# Refining an antibody Fv against a Fukatsuia toxin

The target is a toxin from Candidatus Fukatsuia symbiotica.

Target sequence: MIKSFRDKNLKLFYMESKRDRAIPATIERQLAKKLDMLAAAHNEQDLFIPTSNYYKRLSGQFDGLSSMRVNIQWRLMFQWKDGYAENIYLDPHQDT

Starting Fv, numbered sequentially along each chain: VH: QVQLQESGPGLVKPSETLSVTCTVSGGFDILYRGAYGWIRQPPGKGLEWIGSIYFSGIAYYNPSLKSRVTISVDTSKNQFSLKLSSVTAADTAVYYCARGLLDLGIEDFTRPSIGLDHWGQGTLVTVSS VL: DIQMTQSPSTLSASVGDSVTITCRASQSISNNLAWYQQKPGKAPKLLIYKASSLLSGVPSRFSGSGSGTEFTLTISSLQPDDFATYYCQQLLGRTSTFGQGTKLEIK

Modelled complex:
Amino acid sequence: MIKSFRDKNLKLFYMESKRDRAIPATIERQLAKKLDMLAAAHNEQDLFIPTSNYYKRLSGQFDGLSSMRVNIQWRLMFQWKDGYAENIYLDPHQDT
Amino acid sequence: QVQLQESGPGLVKPSETLSVTCTVSGGFDILYRGAYGWIRQPPGKGLEWIGSIYFSGIAYYNPSLKSRVTISVDTSKNQFSLKLSSVTAADTAVYYCARGLLDLGIEDFTRPSIGLDHWGQGTLVTVSS
Amino acid sequence: DIQMTQSPSTLSASVGDSVTITCRASQSISNNLAWYQQKPGKAPKLLIYKASSLLSGVPSRFSGSGSGTEFTLTISSLQPDDFATYYCQQLLGRTSTFGQGTKLEIK
């Protein structure tokens, strides 16, 4: 389930269908799908399905964060706690 | 108030595709982005969850029906559609659409997953020659 | 797939009685359970969500309890309006399952 968003533009995109220049128009449909998958999830195990989510808990400088793929260029970043995604933000999928 | 209305064919021949549409209306002040469920009930029998869908088009299905069922959304019309292929007499039922209850978090909202708080009146679909 | 087993299938009681209906899940669903009332020819009506939370407008004689695999709906001091069929529903994860239903009949 979703508890909170870090970025106001992502919250308005999901809650009010409001576009923002920081959210590429080409990913909006897939982004909405991934956010609905987070909203529908109750357990961390739900996030691994479908496998195209590439769901993982991160380590190192991103310790305590989880990631879910949107496409080859974008991912969702969040904390997963007690059945909730918290402080969700959209992250460019940059190699190191 | 949010209102749900099913519309369906009434009668479908065996082996054909059953199709039902749910139209969502009402709610002057609130845009709702929730989950919508499809449920059926054969005459004199219990409730069976068919599947659910989100406005994004993501759908989840009852595993026993998954091979024959498709749920879709038309957001421009606030409509959800159910299609069930290769029907038999066993698919005769009242078909309901319903909306999930939202349980808001402390800092933000949560998606509905805790119960179906609004139901349509149901539409009977009979499978007969 | 999570199976829901509801008991009894039929329950006979008189006005003023207290009754209990049970649902058992095939695996733990935490508190992800809802209770519905359905009268003949009508859509189901949500009574209780999260196992024990009473929906606004539902009479306080309805109560829910349980977590994990065992859940109960209790109706205290039955009224004529309470004779109906009751269903539980599990809402863990992305799929859902209803119990078979319990018909509460006037004795």

All structures here, and all verdicts on how a change affects binding, are computed rather than measured.

## Step 1: Light L92Y

Light L92, in CDR-L3, rests against target H42. Changing it to tyrosine leaves predicted binding about the same. The tyrosine keeps that contact and adds a hydrogen bond to target N43, which may only repay the cost of displacing water. The starting design remains the incumbent, the best so far and the base for the next change.

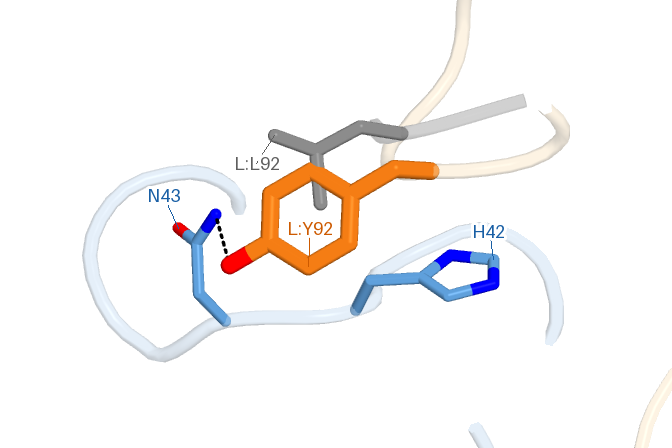
Light L92Y beside target H42 and N43, with the old side chain gray, the new one orange and target residues blue. Dashes in these pictures mark polar contacts in a single prediction; the text follows the consensus of the predictions, so the two can differ.

## Step 2: Heavy D108Y, light G93W and R94S

Heavy D108, in CDR-H3, forms a salt bridge with target K11. In CDR-L3, light G93 grazes target A40 and H42, while light R94 lies against target A40 and D46 and hydrogen-bonds to the backbone of M37, D46 and I49.

Together the changes are expected to hurt, and they are dropped. The variant cannot be placed reliably on the target. Lost polar contacts or the tryptophan's bulk could be responsible.

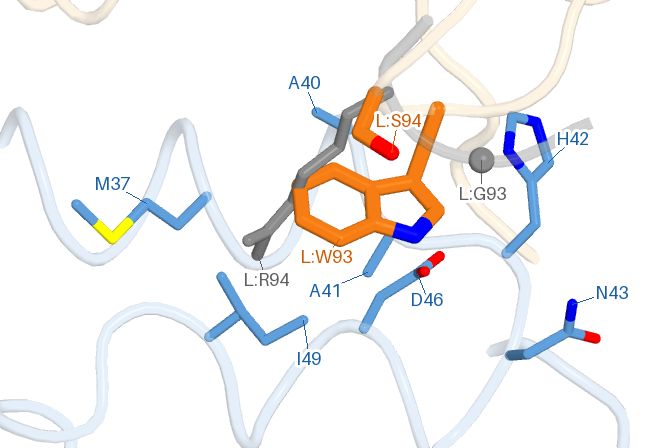
Light R94S and G93W, laid onto the incumbent's pose near target M37, A40, H42, D46 and I49.

## Step 3: Light L92E

The leucine beside target H42 now becomes glutamate. Predicted binding is weaker, so leucine stays. The new contacts are uncertain, but since tyrosine is tolerated, this spot may prefer an uncharged packing surface to a carboxylate that needs water around it.

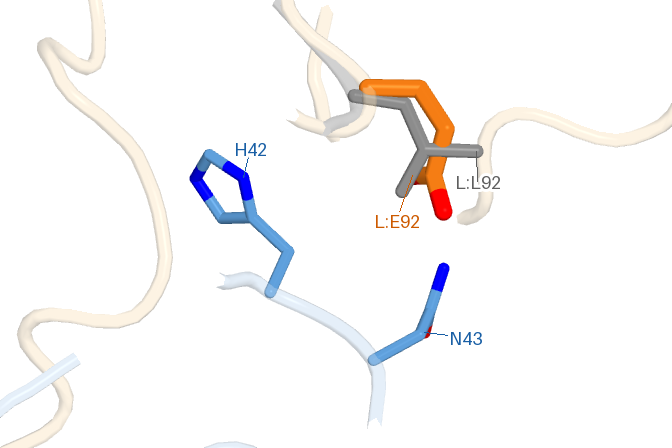
Light L92E, overlaid on the incumbent's pose beside target H42 and N43.

## Step 4: Heavy Y54F, F109I and T110S

Heavy Y54, in CDR-H2, sits against target D36 and A40. In CDR-H3, heavy F109 touches target M15, and heavy T110 has no lasting contact.

The variant is a better predicted binder and becomes the incumbent. Heavy F54 keeps the same partners without the hydroxyl, I109 makes no consistent contact, and S110 brushes target I2 and K3. The antibody shifts, bringing heavy Y32 onto target S17 and heavy L102 onto target Y14. The gain may come from this reseating, though no single change can claim it.

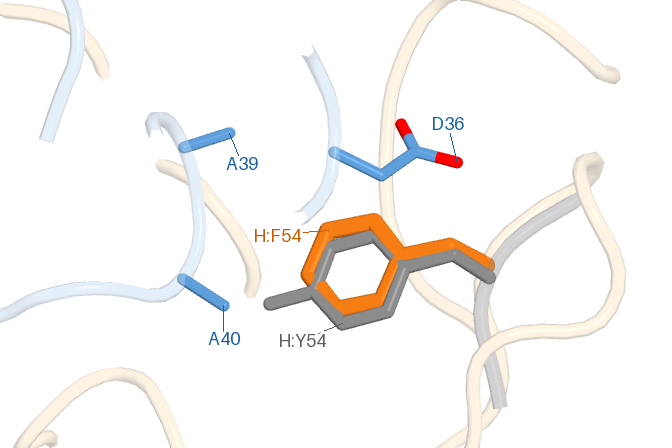
Heavy Y54F with target D36, A39 and A40.

## Step 5: Heavy D29G, F54Y and L104R, light R94V

Heavy D29, in CDR-H1, grazes target E16, and heavy F54 covers target D36 and A40. Heavy L104, in CDR-H3, nestles against target I2, F5 and M15. Light R94 hydrogen-bonds to the target backbone at A40, D46 and I49.

Predicted binding is far weaker, and the incumbent stands. No dependable pose emerges. Putting arginine on a hydrophobic patch is a plausible cause, as is shortening light 94.

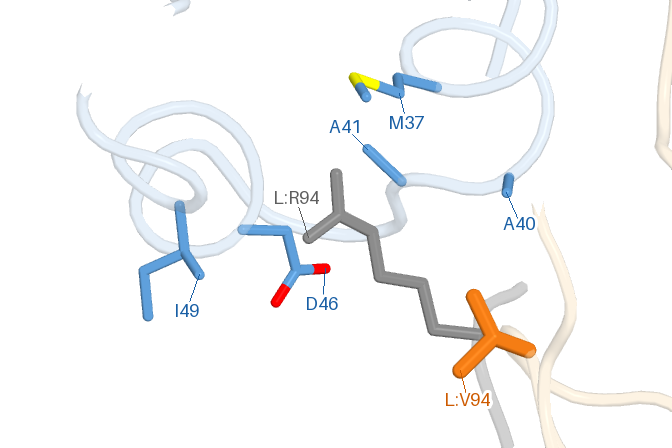
Light R94V with target M37, A40, A41, D46 and I49.

## Step 6: Heavy R33I

Heavy R33, in CDR-H1, leans on target M15 in the incumbent. With isoleucine there, the design is much less likely to bind, by the model, and is discarded. Its placement is unresolved. In the starting design the arginine hydrogen-bonds to the backbone of target Y14, so its reach and polar tip may both matter. Isoleucine offers neither.

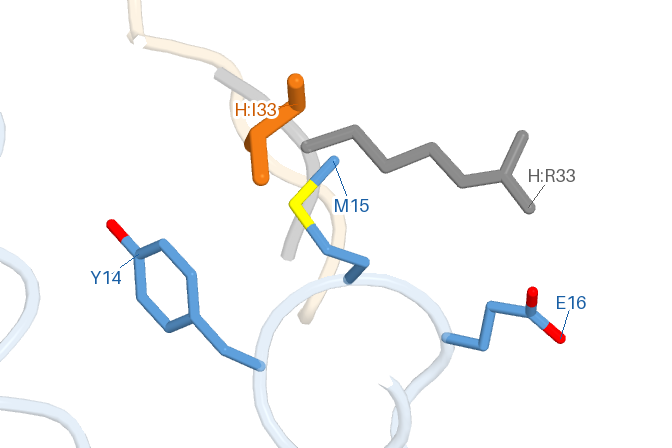
Heavy R33I near target Y14, M15 and E16.

## Step 7: Heavy I58F

Heavy I58, in CDR-H2, contacts K33 and M37 on a target helix. The phenylalanine version is expected to be a much stronger binder and takes over as incumbent.

The ring keeps both partners and adds target D36, probably because its broad face covers more of the helix. The pose adjusts: heavy I109 reaches target M15, heavy S56 loses its backbone hydrogen bond to target D36, and heavy Y60 leaves target A40. Better packing appears to outweigh those losses.

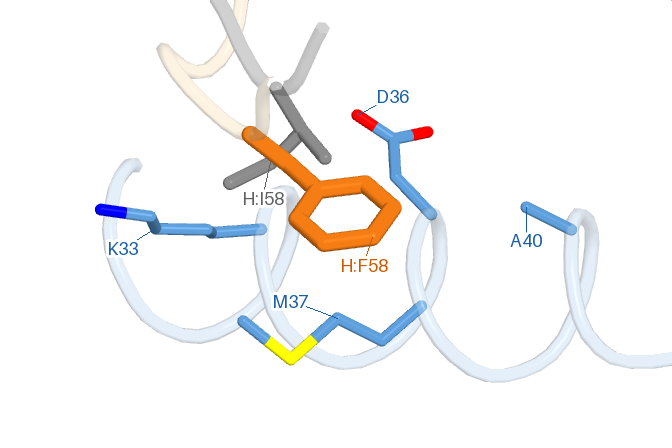
Heavy I58F with target K33, D36, M37 and A40.

## Step 8: Heavy E107G and P112A, light N32W and R94F

Heavy E107 and P112, in CDR-H3, and light N32, in CDR-L1, have no stable target contacts. Light R94 hydrogen-bonds to the backbone of target M37, A40, D46 and I49.

The combination is expected to help, and all four changes pass into the new incumbent. Light F94 trades the hydrogen bonds for packing against target M37, A40, A41 and D46, and light W32 meets target M1 and H42. Heavy A112 touches target A40, while heavy G107 stays clear.

As the antibody resettles, heavy S110 reaches target M1, heavy R111 gains packing and a backbone hydrogen bond with target A39, and heavy L104 leaves target M15. Added aromatic surface and a more pliable CDR-H3 may both contribute, but their effects cannot be separated.

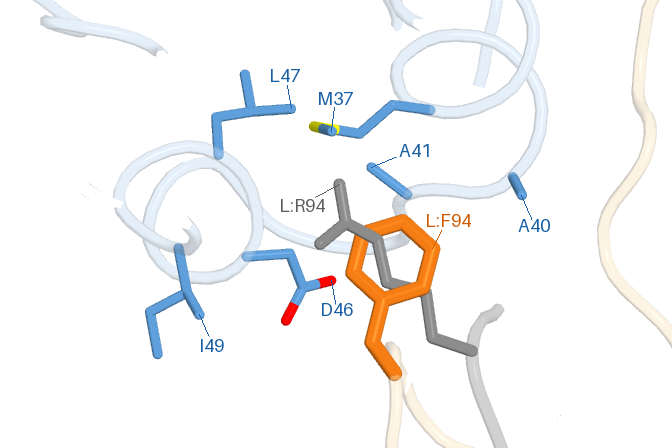
Light R94F among target M37, A40, A41, D46, L47 and I49.

## Step 9: Heavy S56T and F58V, light G93K

Heavy S56, in CDR-H2, touches target A32 and K33 and hydrogen-bonds to D36. Heavy F58 covers target K33, D36 and M37, and the backbone of light G93 now hydrogen-bonds to target H42.

This is a far poorer predicted binder and is set aside, with no trustworthy structure to inspect. Valine removes the ring favored in step 7, a likely cost, although the other changes may matter too.

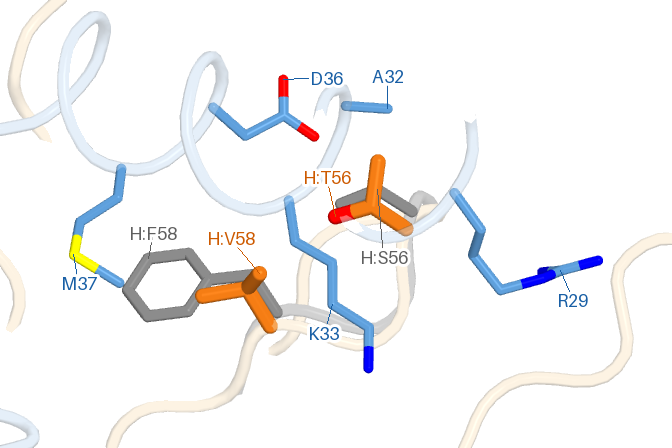
Heavy S56T and F58V, laid onto the incumbent's pose by target A32, K33, D36 and M37.

## Step 10: Heavy I109L and R111F, light G93L

Heavy I109 now sits among target I2, F5, Y14 and M15. Heavy R111 lies against target Y14 and A39, bonding to the latter's backbone, and light G93 holds target H42.

The changes are expected to hurt badly, and none is kept. The resulting contacts are unclear. Reshaping CDR-H3 could spoil its fit, or leucine could crowd the glycine's site.

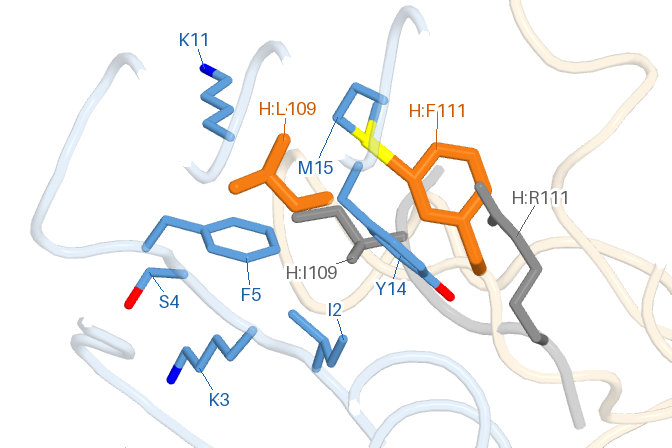
Heavy I109L and R111F near target I2, F5, Y14 and M15.

## Step 11: Heavy R33A, S56T and D108L

Heavy R33 hydrogen-bonds to the backbone of target Y14, and heavy S56 bonds to target D36. Heavy D108 no longer has a regular target partner.

Predicted binding is much weaker, leaving the incumbent in place. The model finds no convincing arrangement. Losing the arginine is a reasonable suspect given step 6, but it is not isolated here.

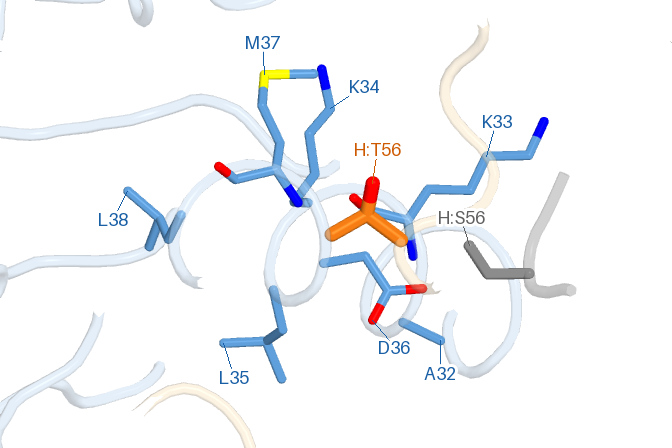
Heavy S56T, overlaid on the incumbent's pose along target A32 through L38.

## Step 12: Heavy F54K and I109F, light G93A

Heavy F54 rests on target D36 and A40, heavy I109 on the target's hydrophobic patch around F5 and M15, and light G93 bonds to target H42.

By the model, this variant is far less likely to bind, and it is rejected. Although lysine might in principle pair with target D36, no reliable pose supports that. Lost ring packing at heavy 54, or added bulk at the other sites, could explain the drop.

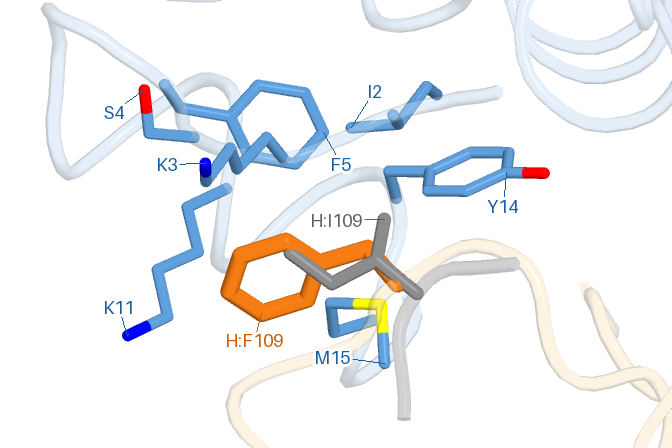
Heavy I109F near target I2, F5, Y14 and M15.

## Step 13: Heavy F54L, light L91V and G93P

Heavy F54 contacts target D36 and A40. In CDR-L3, light L91 skims target H42, the hydrogen-bond partner of light G93.

The result is expected to be a much weaker binder, so the incumbent holds. The bound geometry is uncertain. Proline restricts the backbone and lacks an amide hydrogen, which could disrupt this loop, while leucine may replace a flat ring poorly.

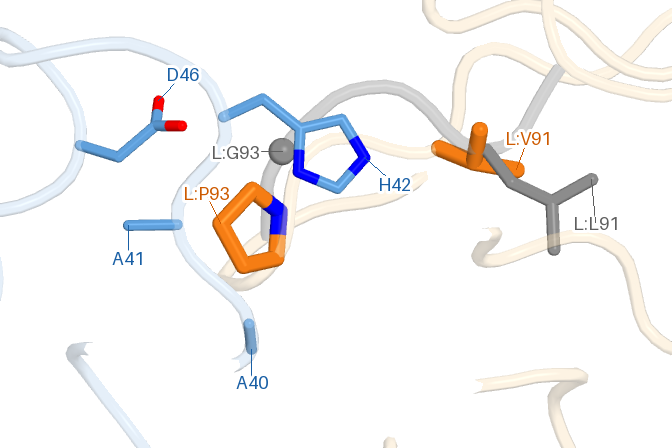
Light G93P and L91V with target A40, A41, H42 and D46.

## Step 14: Light G93K

Light G93, with its backbone bond to target H42, now changes alone. Predicted binding is far weaker, and glycine stays.

The lysine only grazes target D46. The bond to target H42 disappears, and heavy A112 loses contact with target A40. Glycine probably allows a close approach or backbone shape that side chains obstruct. That fits every variant replacing it, and makes the accompanying changes in those steps hard to judge.

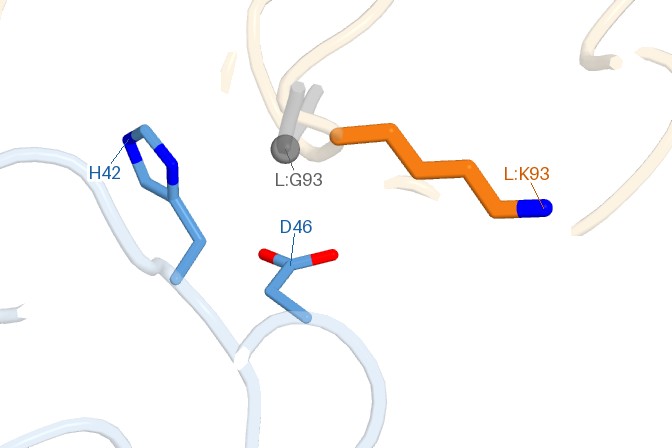
Light G93K beside target H42 and D46.

## Step 15: Heavy D108W

Heavy D108, which has no persistent target contact in the incumbent, becomes tryptophan. The variant is a much poorer predicted binder and is not kept. It has no well-defined pose, and the contacts do not explain the loss. Tyrosine and leucine here also appear in losing variants, so a small, charged residue may support the shape of CDR-H3.

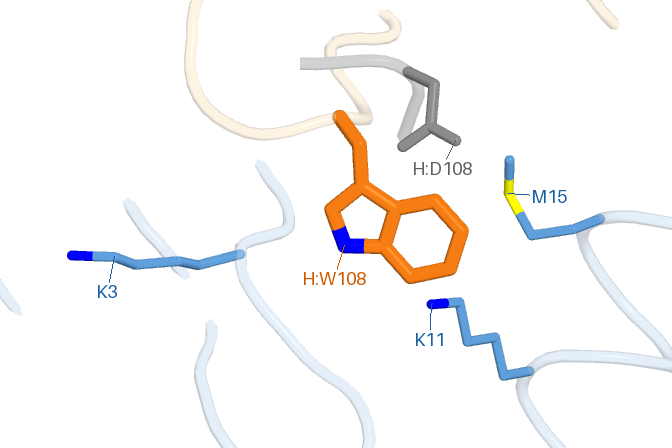
Heavy D108W, laid onto the incumbent's pose near target K3, K11 and M15.

## The final design

The best design is the incumbent from step 8, carrying heavy Y54F, I58F, E107G, F109I, T110S and P112A with light N32W and R94F. Its predicted binding is far stronger than the starting design's, and its interface is modelled with confidence.

Final sequence: VH: QVQLQESGPGLVKPSETLSVTCTVSGGFDILYRGAYGWIRQPPGKGLEWIGSIFFSGFAYYNPSLKSRVTISVDTSKNQFSLKLSSVTAADTAVYYCARGLLDLGIGDISRASIGLDHWGQGTLVTVSS VL: DIQMTQSPSTLSASVGDSVTITCRASQSISNWLAWYQQKPGKAPKLLIYKASSLLSGVPSRFSGSGSGTEFTLTISSLQPDDFATYYCQQLLGFTSTFGQGTKLEIK

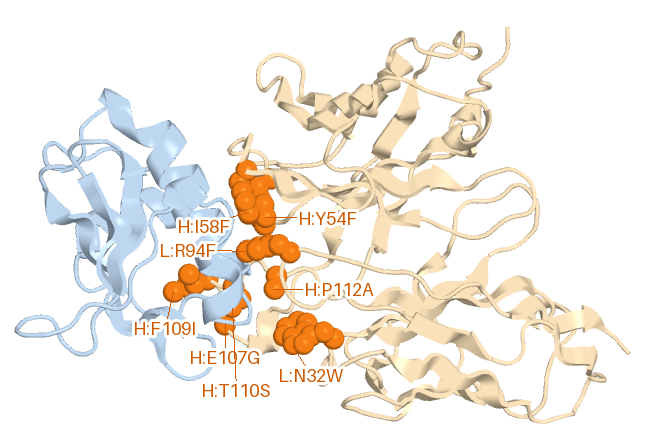
The final complex, with the target pale blue, the binder pale orange and side chains that differ from the start as orange spheres.

## What this target wants

The predictions favor aromatic packing along the target helix from K33 to A40. Phenylalanine at heavy 58 has the clearest support. Heavy F54 and light F94 cover the same helix, and light W32 reaches target M1 and H42, though each arrives alongside other changes. In CDR-H3, hydrophobic heavy I109 meets target I2, F5, Y14 and M15, while heavy R111 and the small A112 lie against target A39 and A40.

Around that packing, the favored design keeps hydrogen bonds from the long heavy R33 to the backbone of target Y14, from the small heavy S56 to target D36, and from the backbone of light G93 to target H42.

The predictions argue against replacing light G93, shortening heavy R33, putting an acid at light 92, or placing a bulky hydrophobic residue at heavy 108, even where that position seems to touch nothing on the target.